The starting design was a 66-residue minibinder modelled against a tail terminator protein. Nothing was tested at the bench: the structures and all the changes in binding described here are computed predictions.

Target sequence: MSASLLLIELKQFLENVFEHVGVGDDNESLKIHLGWLPQTKAPSPGSGPAKQPDSDFPYLIIRALDGVEEEDNGKVTIRMLVGVQAKEENGYVEILSLIEKTKQALLKTGIIGGKFEIERPVKWKLFEEQPYPEWVGEILTTWTVPAILREVVFD

Starting design: MRVLSVEEIKSGDASFFRVHAIDDDGNRVELTYLARPEDGEVTPERILAGEVDLSRLDLVGRVNLN

This is the structural model for those sequences.
């Protein structure tokens, strides 16, 4: 059982949670990525005013940070980096709401992919200073994953 | 990419770096990176000098300014 499978299942779970949910200034669909923001080309002259196709916001990025194999199971630490654009005073509420909805969905389900269990505590953070009009937060989670069993060889 | 200017926004023990640059296609871009304490010493001066591997930082925003 690998961290990559956990990441895939987590992305799919959160895509379902945020299906038809608008986020940010323009009530846009949340863009969920594994690892990093995707490579994006600059808008061409033919793109018109559609800055949103070349905009990364709103996003949730899922990244595995580290893991450990213990006697009875494995543990994987996953950071979720979230971002919204909001030019009005509601940016604080928008990013906080994104963090809360994500955290609540994960804690309510408890288990993803039938085998990956989220542990408590779940830590979240809003950065003290924000790169306005961008608002960024993060959620730090630990997941219990199935143990790797020793292969039994019979001669 | 050619870095034109860098602004630091300190946020506790982390910092955001707003980097204005010309990308490899000649477009003006604004890139926002997040540096945490574990990323080592990151400063606007070191970014301007090309001493920081920006690919190792979290890119948290990207805007085309053209």
């Amino acid at each position: 059982m690998s961290a990559s499978l956990l990441l895939i299942e987590l992305k799919q779970f959160l895509e379902n949670v945020f299906e038809h949910v608008g986020v940010g200034d323009d009530n846009e669909s949340l863009k969920i990525h594994l690892g990093w923001l995707p490579q994006t080309k600059a808008p061409s002259p033919g793109s018109g005013p559609a800055k949103q196709p070349d905009s990364d916001f709103p996003y949730l990025i899922i990244r595995a940070l580290d893991g450990v194999e213990e006697e009875d199971n494995g543990k994987v630490t996953i950071r979720m980096l979230v971002g919204v654009q909001a030019k009005e005073e509601n940016g604080y509420v928008e990013i906080l709401s994104l963090i809360e909805k994500t955290k609540q969905a994960l804690l309510k389900t408890g288990i993803i992919g039938g085998k990956f269990e989220i542990e408590r505590p779940v830590k979240w953070k809003l950065f003290e200073e924000q790169p306005y009009p961008e608002w960024v937060g993060e959620i730090l989670t630990t997941w219990t994953v199935p143990a790797i069993l020793r292969e039994v060889v019979f001669d | 990419m050619r870095v034109l200017s860098v602004e630091e926004i300190k946020s506790g023990d982390a910092s955001f770096f707003r980097v204005h640059a010309i990308d490899d296609d000649g477009n003006r871009v604004e890139l926002t990176y997040l540096a945490r304490p574990e990323d080592g010493e990151v400063t606007p001066e070191r970014i301007l000098a090309g001493e920081v591997d920006l690919s190792r930082l979290d890119l948290v925003g990207r805007v085309n300014l053209n």

The binder presented its strands to a target surface made of strands and loops. Its first three strands and a connecting loop lay against the target's Phe127 to Glu134 segment, while its fourth strand reached Leu37, Asp56 and Tyr59 of the target. Charged binder residues also met the target's Arg63, Arg79, Lys125 and Glu138. Each variant edited the binder and was compared with the running best, initially this design.

## Variant 1: position 60

The first edit was valine 60 to isoleucine. In the binder's fourth strand, Val60 rested on the target's Val136 and hydrogen-bonded through its backbone to the target's Tyr59. Predicted binding was essentially unchanged, and the edit was not kept. Isoleucine preserved both contacts and also reached the target's Phe57 and Leu81. There seemed to be room for the extra carbon, but contacts shifted elsewhere too, with no net benefit.

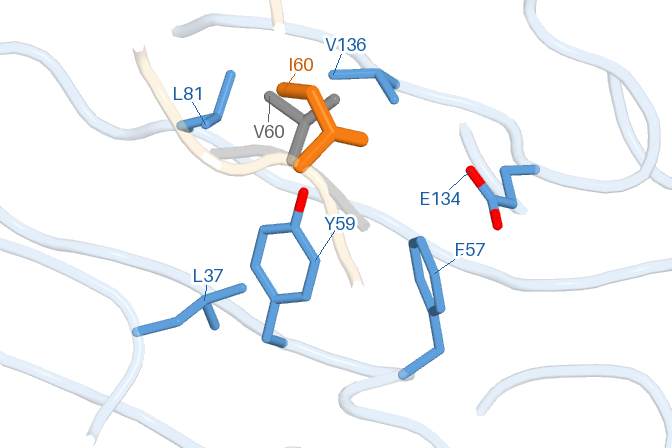
Valine 60 (old side chain, gray) to isoleucine (new, orange), with target residues in blue, including Phe57, Tyr59, Leu81 and Val136. Only one of the repeated predictions is pictured each time, with dashes for its possible hydrogen bonds; the text goes by what most predictions agree on, which may be fewer bonds.

## Variant 2: positions 62 and 64

Two fourth-strand edits came together, arginine 62 to isoleucine and asparagine 64 to threonine. Arg62 formed a salt bridge with the target's Asp56 and a hydrogen bond to the backbone of its Pro38, while Asn64 only grazed the target's Pro43. The pair weakened predicted binding and was dropped. Ile62 leaned on the target's Gln39, and Thr64 brushed its Pro53. Losing the arginine's polar contacts was the likelier cause, though neither edit was isolated.

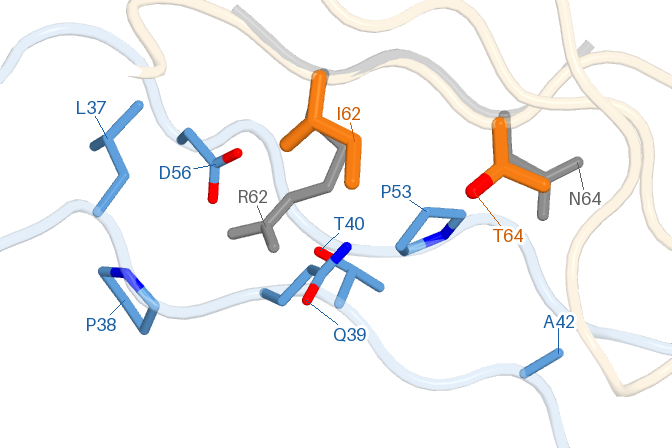
Arginine 62 to isoleucine and asparagine 64 to threonine, with target Pro38, Gln39, Pro53 and Asp56.

## Variant 3: position 64

Asparagine 64 to glutamate put a negative charge where the binder had only skimmed the target's Pro43. Predicted binding stayed level, so the starting design remained the running best. The glutamate came near the target's Lys41 without forming a salt bridge, suggesting that this side chain was too peripheral to matter much.

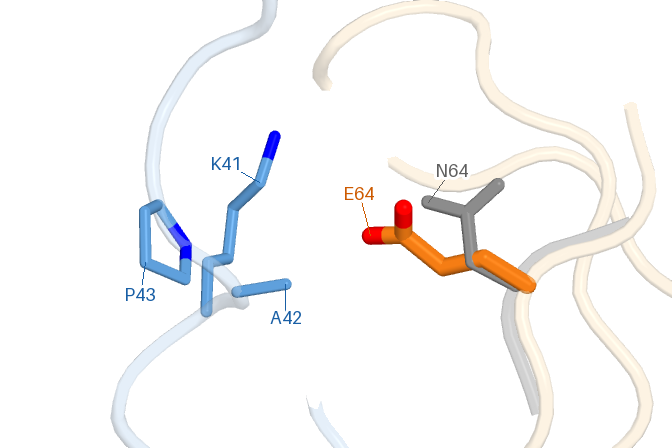
Asparagine 64 to glutamate, beside target Lys41, Ala42 and Pro43.

## Variant 4: positions 14 and 18

Alanine 14 to tryptophan was combined with arginine 18 to tryptophan. Ala14, in a loop, sat against the target's Phe127. Arg18, in the second strand, hydrogen-bonded to the backbone of the target's Pro131 and Tyr132. Predicted binding was far weaker, and the variant was discarded. It could not be placed reliably on the target. Crowding by the large rings or loss of the arginine's hydrogen bonds could have been responsible.

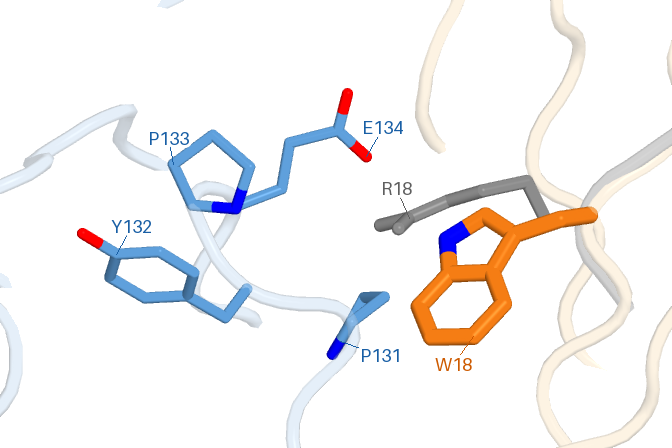
Arginine 18 to tryptophan, overlaid on the earlier design's pose near target Pro131, Tyr132 and Glu134.

## Variant 5: position 36

Next came arginine 36 to tyrosine. This loop arginine formed a salt bridge with the target's Glu138 but also lay against its like-charged Arg79. There was no real change in predicted binding, and arginine stayed. Tyrosine hydrogen-bonded to Glu138 and contacted the target's Arg79 and Phe127. Relief from repulsion may have been offset by the loss of salt bridges, both here and between the binder's Asp13 and the target's Lys125.

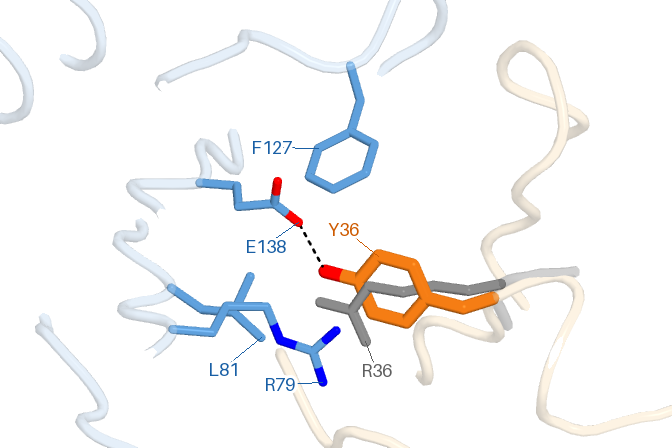
Arginine 36 to tyrosine, among target Arg79, Phe127 and Glu138.

## Variant 6: positions 34 and 58

This variant paired leucine 34 to glutamate with aspartate 58 to glutamate. Leu34, in the third strand, lay on the target's Phe127. Asp58, in the fourth, formed a salt bridge with the target's Arg63 and touched its Leu81. Predicted binding became much weaker, and the pair was rejected. No dependable pose emerged. Burying a charge against a phenyl ring is costly, which made position 34 the natural suspect, although this variant could not separate the edits.

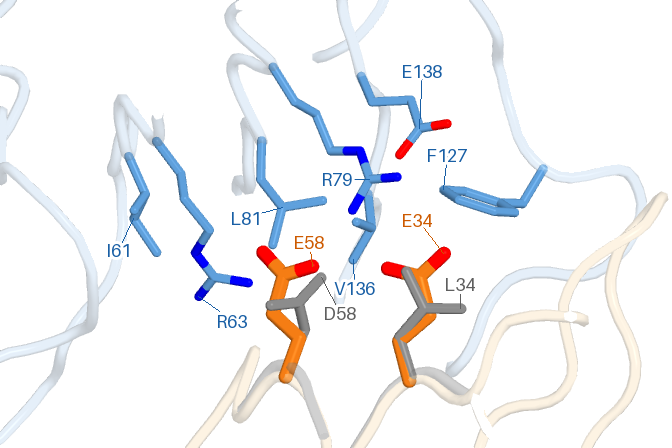
Leucine 34 to glutamate and aspartate 58 to glutamate, overlaid on the earlier design's pose with target Arg63, Arg79 and Phe127.

## Variant 7: positions 9 and 58

Aspartate 58 to glutamate appeared again, now with isoleucine 9 to tryptophan. Ile9, in the first strand, touched the target's Pro131, while Asp58 paired with its Arg63. Predicted binding was stronger, and this became the running best with both edits.

The pose shifted. Glu58 bridged the target's Arg63 and Arg79, and Trp9 lay across the target's Gln130 and Pro131, hydrogen-bonding to the Gln130 backbone. The binder's Arg62 gained backbone hydrogen bonds with the target's Asp56, while its Asp13 and Ala14 lost contacts. Either edit could have supplied the gain, but the tolerance of Glu58 pointed further to Glu34 as the problem in variant 6.

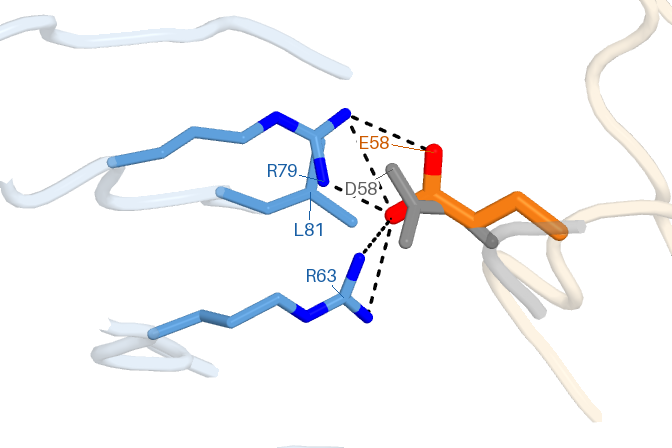
Aspartate 58 to glutamate, with target Arg63, Arg79 and Leu81.

## Variant 8: position 59

Leucine 59 to isoleucine changed the shape of a fourth-strand side chain that nestled against the target's Leu37. Predicted binding weakened, so leucine was retained. Isoleucine made only glancing contact with Leu37. It branches closer to the backbone than leucine, and probably could not present the same nonpolar surface to its partner.

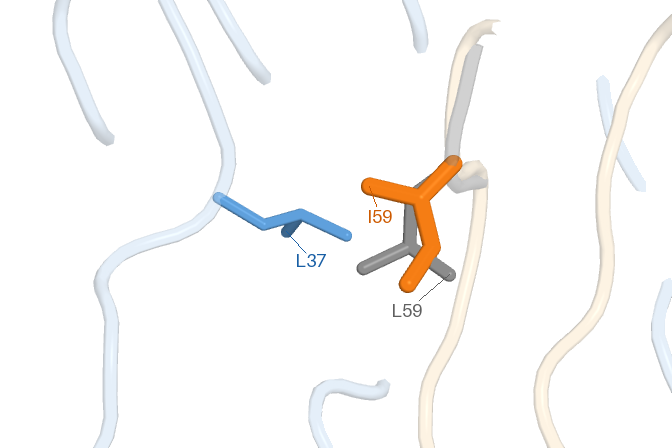
Leucine 59 to isoleucine, opposite target Leu37.

## Variant 9: position 59

Leucine 59 to glutamate placed a charge at the same contact with the target's Leu37. The result was far weaker predicted binding, and the edit was dropped. Glutamate lost that contact and sat near the target's negatively charged Asp56. It probably paid for both the missing hydrophobic contact and the added repulsion.

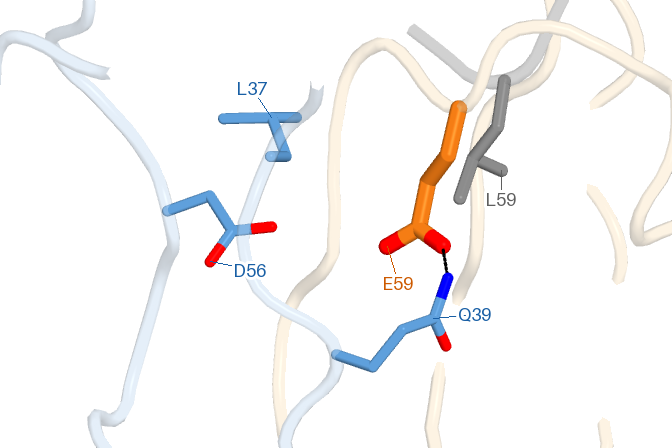
Leucine 59 to glutamate, with target Leu37, Gln39 and Asp56.

## Variant 10: position 9

Tryptophan 9 to isoleucine reversed one edit of variant 7, removing the ring that covered the target's Gln130 and Pro131. Predicted binding held about steady, and the running best kept Trp9. Isoleucine touched only Pro131, and the binder's Arg18 lost a salt bridge with the target's Glu134. Tryptophan's extra contacts apparently added little, which implicated Glu58 in the earlier gain.

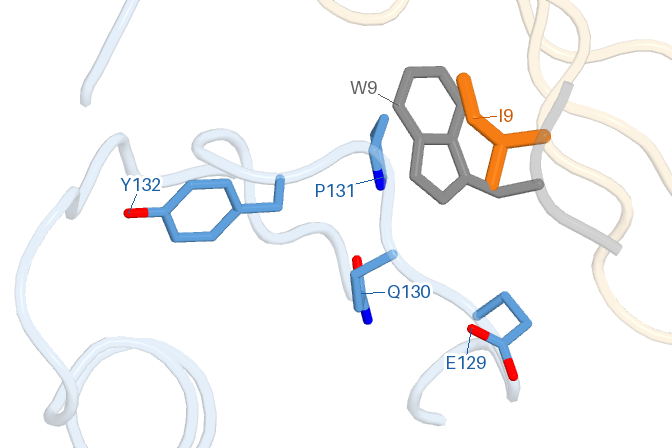
Tryptophan 9 to isoleucine, near target Gln130 and Pro131.

## Variant 11: position 11

Serine 11 to alanine removed a loop hydroxyl that hydrogen-bonded to the backbone of the target's Glu128 and Glu129. This made little difference to predicted binding, and serine stayed. Alanine lost those bonds but still touched Glu129. Hydrogen bonds that merely replace ones made with water often contribute little, which may have been the case here.

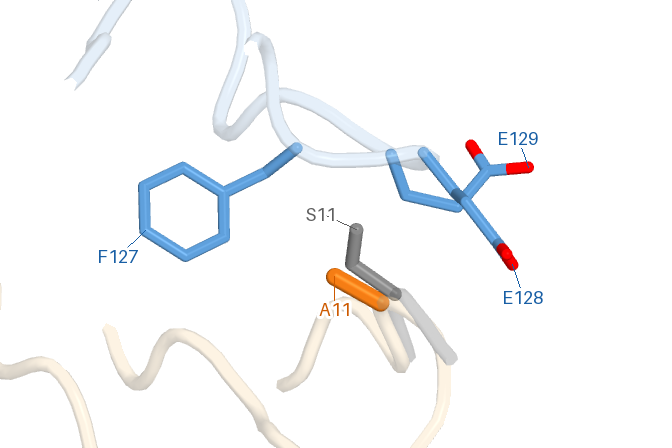
Serine 11 to alanine, beside target Glu128 and Glu129.

## Variant 12: positions 62 and 64

Arginine 62 to proline was made alongside asparagine 64 to leucine. Arg62 engaged the target's Pro38 and Asp56, the latter through both side chain and backbone, and Asn64 now shared a backbone hydrogen bond with the target's Asp54. Predicted binding was much weaker, and neither edit was kept. The model found no convincing placement. Proline lacks a backbone NH and fits strands poorly, so it plausibly disrupted this stretch, though Leu64 may have contributed.

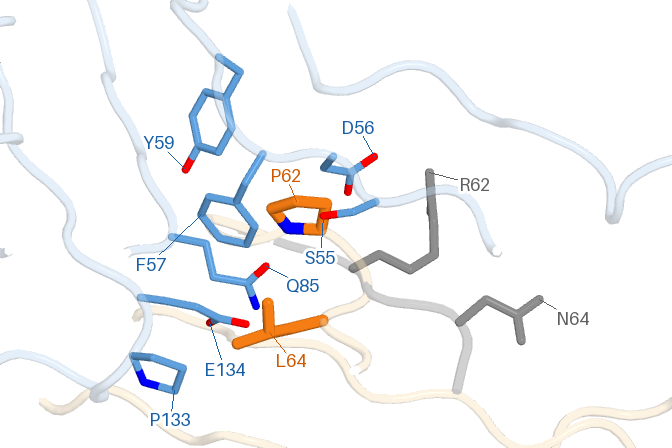
Arginine 62 to proline and asparagine 64 to leucine, overlaid on the earlier design's pose near target Ser55, Asp56 and Phe57.

## Variant 13: position 34

Leucine 34 to phenylalanine enlarged the side chain resting on the target's Phe127. Predicted binding came out weaker, leaving leucine in place. The new ring still touched Phe127, so the contacts did not explain the loss. A rigid, flat ring may simply have fitted less well.

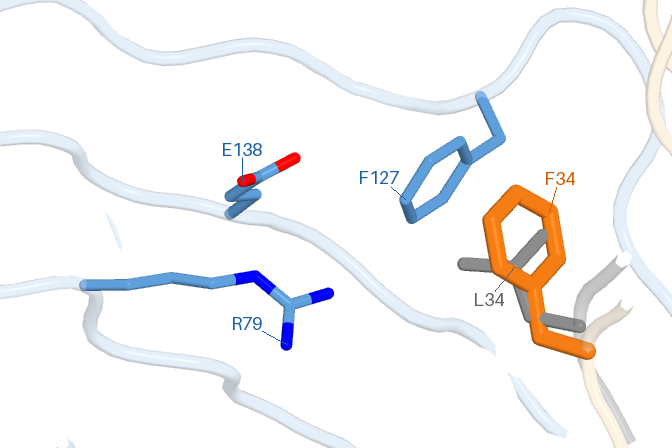
Leucine 34 to phenylalanine, with target Arg79, Phe127 and Glu138.

## Variant 14: position 62

Arginine 62 to alanine trimmed away the side chain that reached the target's Asp56 and Pro38. On its own, this weakened predicted binding, and it was not adopted. Alanine kept the backbone hydrogen bonds with Asp56 but lost the salt bridge and the bond to Pro38. The arginine's charged tip therefore seemed to matter, consistent with variants 2 and 12.

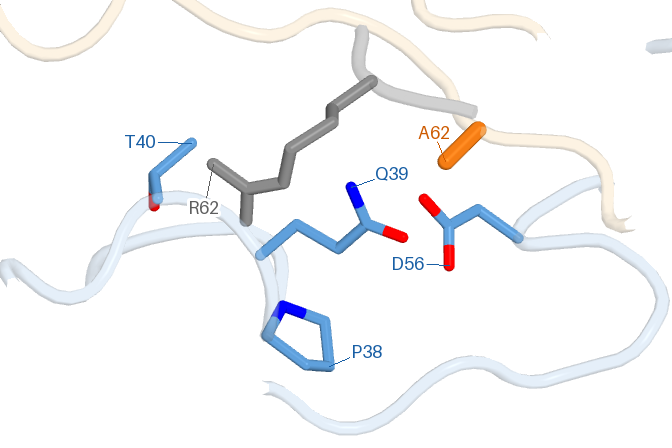
Arginine 62 to alanine, with target Pro38 and Asp56.

## Variant 15: position 66

Asparagine 66 to tryptophan altered the binder's last residue, which had no persistent contact with the target. Predicted binding was weaker, and the edit was set aside. Tryptophan only brushed the target's Lys51, gaining no real foothold, and the contacts offered no clear reason for the decline.

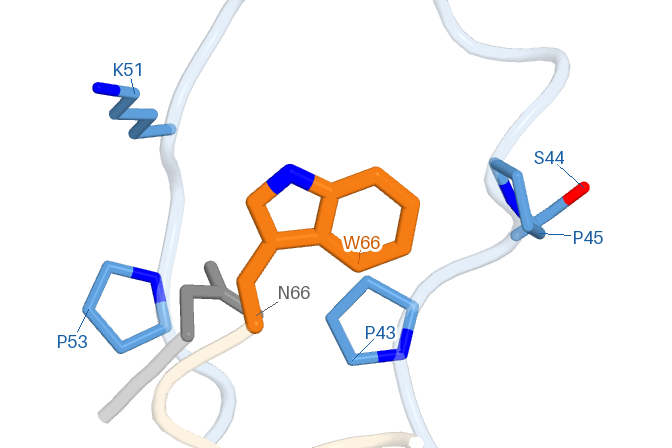
Asparagine 66 to tryptophan, near target Pro45, Lys51 and Pro53.

## Variant 16: position 58

Glutamate 58 to aspartate reversed the other edit of variant 7, shortening the side chain that bridged the target's Arg63 and Arg79. Predicted binding grew weaker, so Glu58 stayed. Aspartate still reached both arginines, but the binder's Arg36 now lay against the target's Arg79 and near its Arg63. Glutamate's extra length may have allowed better bridging geometry with less crowding of positive charges. Together with variant 10, this credited the earlier gain mainly to Glu58.

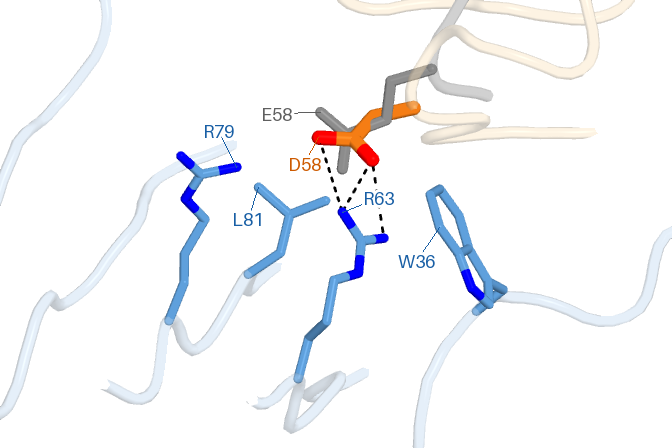
Glutamate 58 to aspartate, with target Arg63, Arg79 and Leu81.

## Variant 17: position 12

Glycine 12 to leucine added a side chain at a loop position that scarcely met the target's Glu128. Predicted binding strengthened, and this variant became the running best. Leu12 lay against Glu128 and hydrogen-bonded to it through the binder's backbone. The binder's Ser11 also engaged Glu128 more fully, and its Trp9 reached the target's Glu129. Leucine probably covered the glutamate's nonpolar stem, and replacing flexible glycine may have steadied the loop.

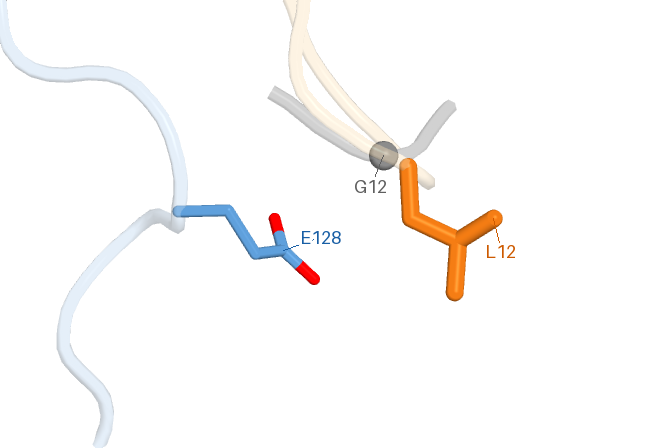
Glycine 12 to leucine, beside target Glu128.

## Variant 18: positions 12 and 64

Leucine 12 to glycine was combined with asparagine 64 to glutamate. Leu12 rested on the target's Glu128, and Asn64 touched and shared a backbone hydrogen bond with its Asp54. The combination gave weaker predicted binding and was dropped. The loop's recently gained contacts disappeared, while Glu64 kept its backbone bond but brought a like charge near Asp54. Losing Leu12 probably mattered most, since Glu64 had been neutral in variant 3, albeit in a different pose.

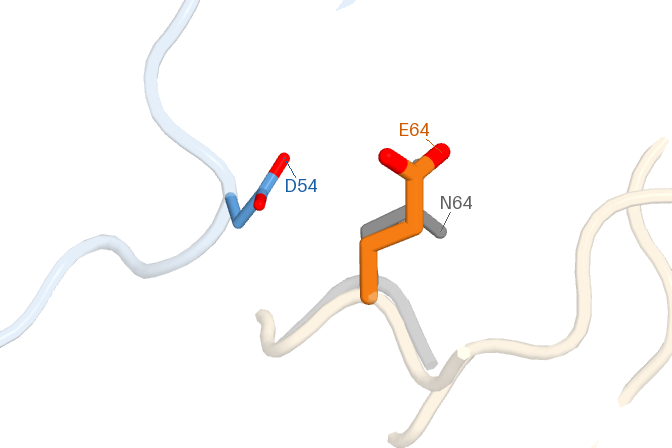
Asparagine 64 to glutamate, next to target Asp54.

## Variant 19: positions 34 and 59

Leucine 34 to serine and leucine 59 to valine shrank the side chains resting on the target's Phe127 and Leu37, respectively. Predicted binding was far weaker, and the running best stood. Ser34 made no lasting contact, Val59 hardly reached Leu37, and the binder's Trp9 and Ser11 lost hydrogen bonds. Giving up both hydrophobic supports probably loosened the interface, though their shares could not be separated.

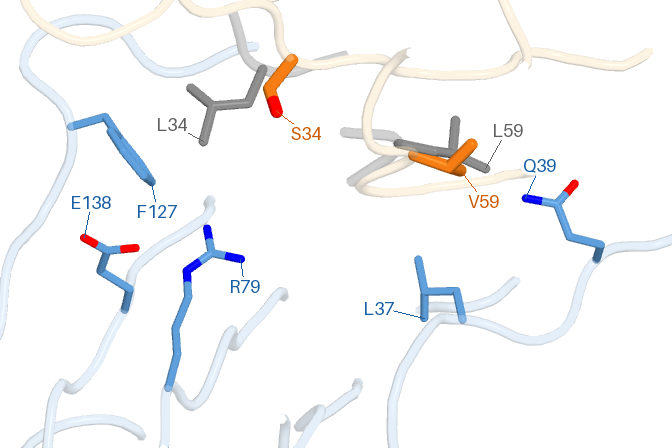
Leucine 34 to serine and leucine 59 to valine, with target Leu37 and Phe127.

## The final design and what the target wants

The best design overall was variant 17, carrying isoleucine 9 to tryptophan, glycine 12 to leucine and aspartate 58 to glutamate. Its predicted binding was far stronger than that of the starting design, and its interface was modelled with confidence.

Final design: MRVLSVEEWKSLDASFFRVHAIDDDGNRVELTYLARPEDGEVTPERILAGEVDLSRLELVGRVNLN

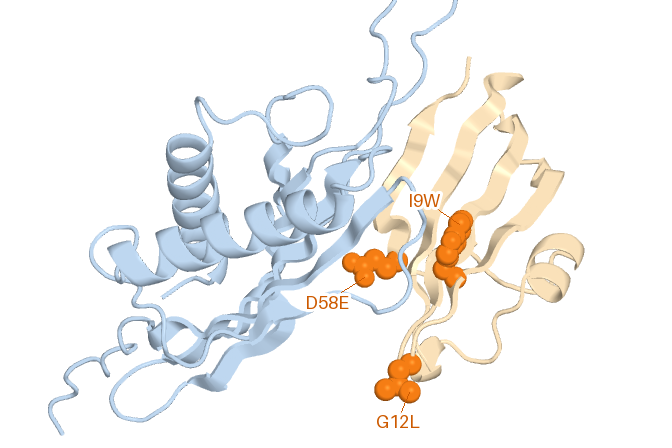
The final complex, with the target pale blue, the binder pale orange and side chains that differ from the start as orange spheres.

The predictions favored hydrophobic contacts of a particular shape: leucine at binder position 34 against the target's Phe127, leucine at 59 against its Leu37, and leucine rather than glycine at 12 against its Glu128. Among charged contacts, they favored glutamate over aspartate at 58, facing the target's Arg63 and Arg79, and arginine at 62, serving its Asp56 and Pro38. The binder's Phe16, Arg18 and Thr32 also lined the interface around the target's Pro131, but were never tested individually.

Binder positions 9, 11, 36, 60 and 64 each accepted an alternative with little predicted change, so extra contacts alone were no guarantee of a gain. The predictions argued against charging or reshaping the leucines at 34 and 59, shrinking them together, replacing Arg62, placing tryptophans at both 14 and 18, or adding one at 66. What they favored was well-fitted leucines on the target's nonpolar surfaces, with long, oppositely charged side chains reaching its arginines and Asp56.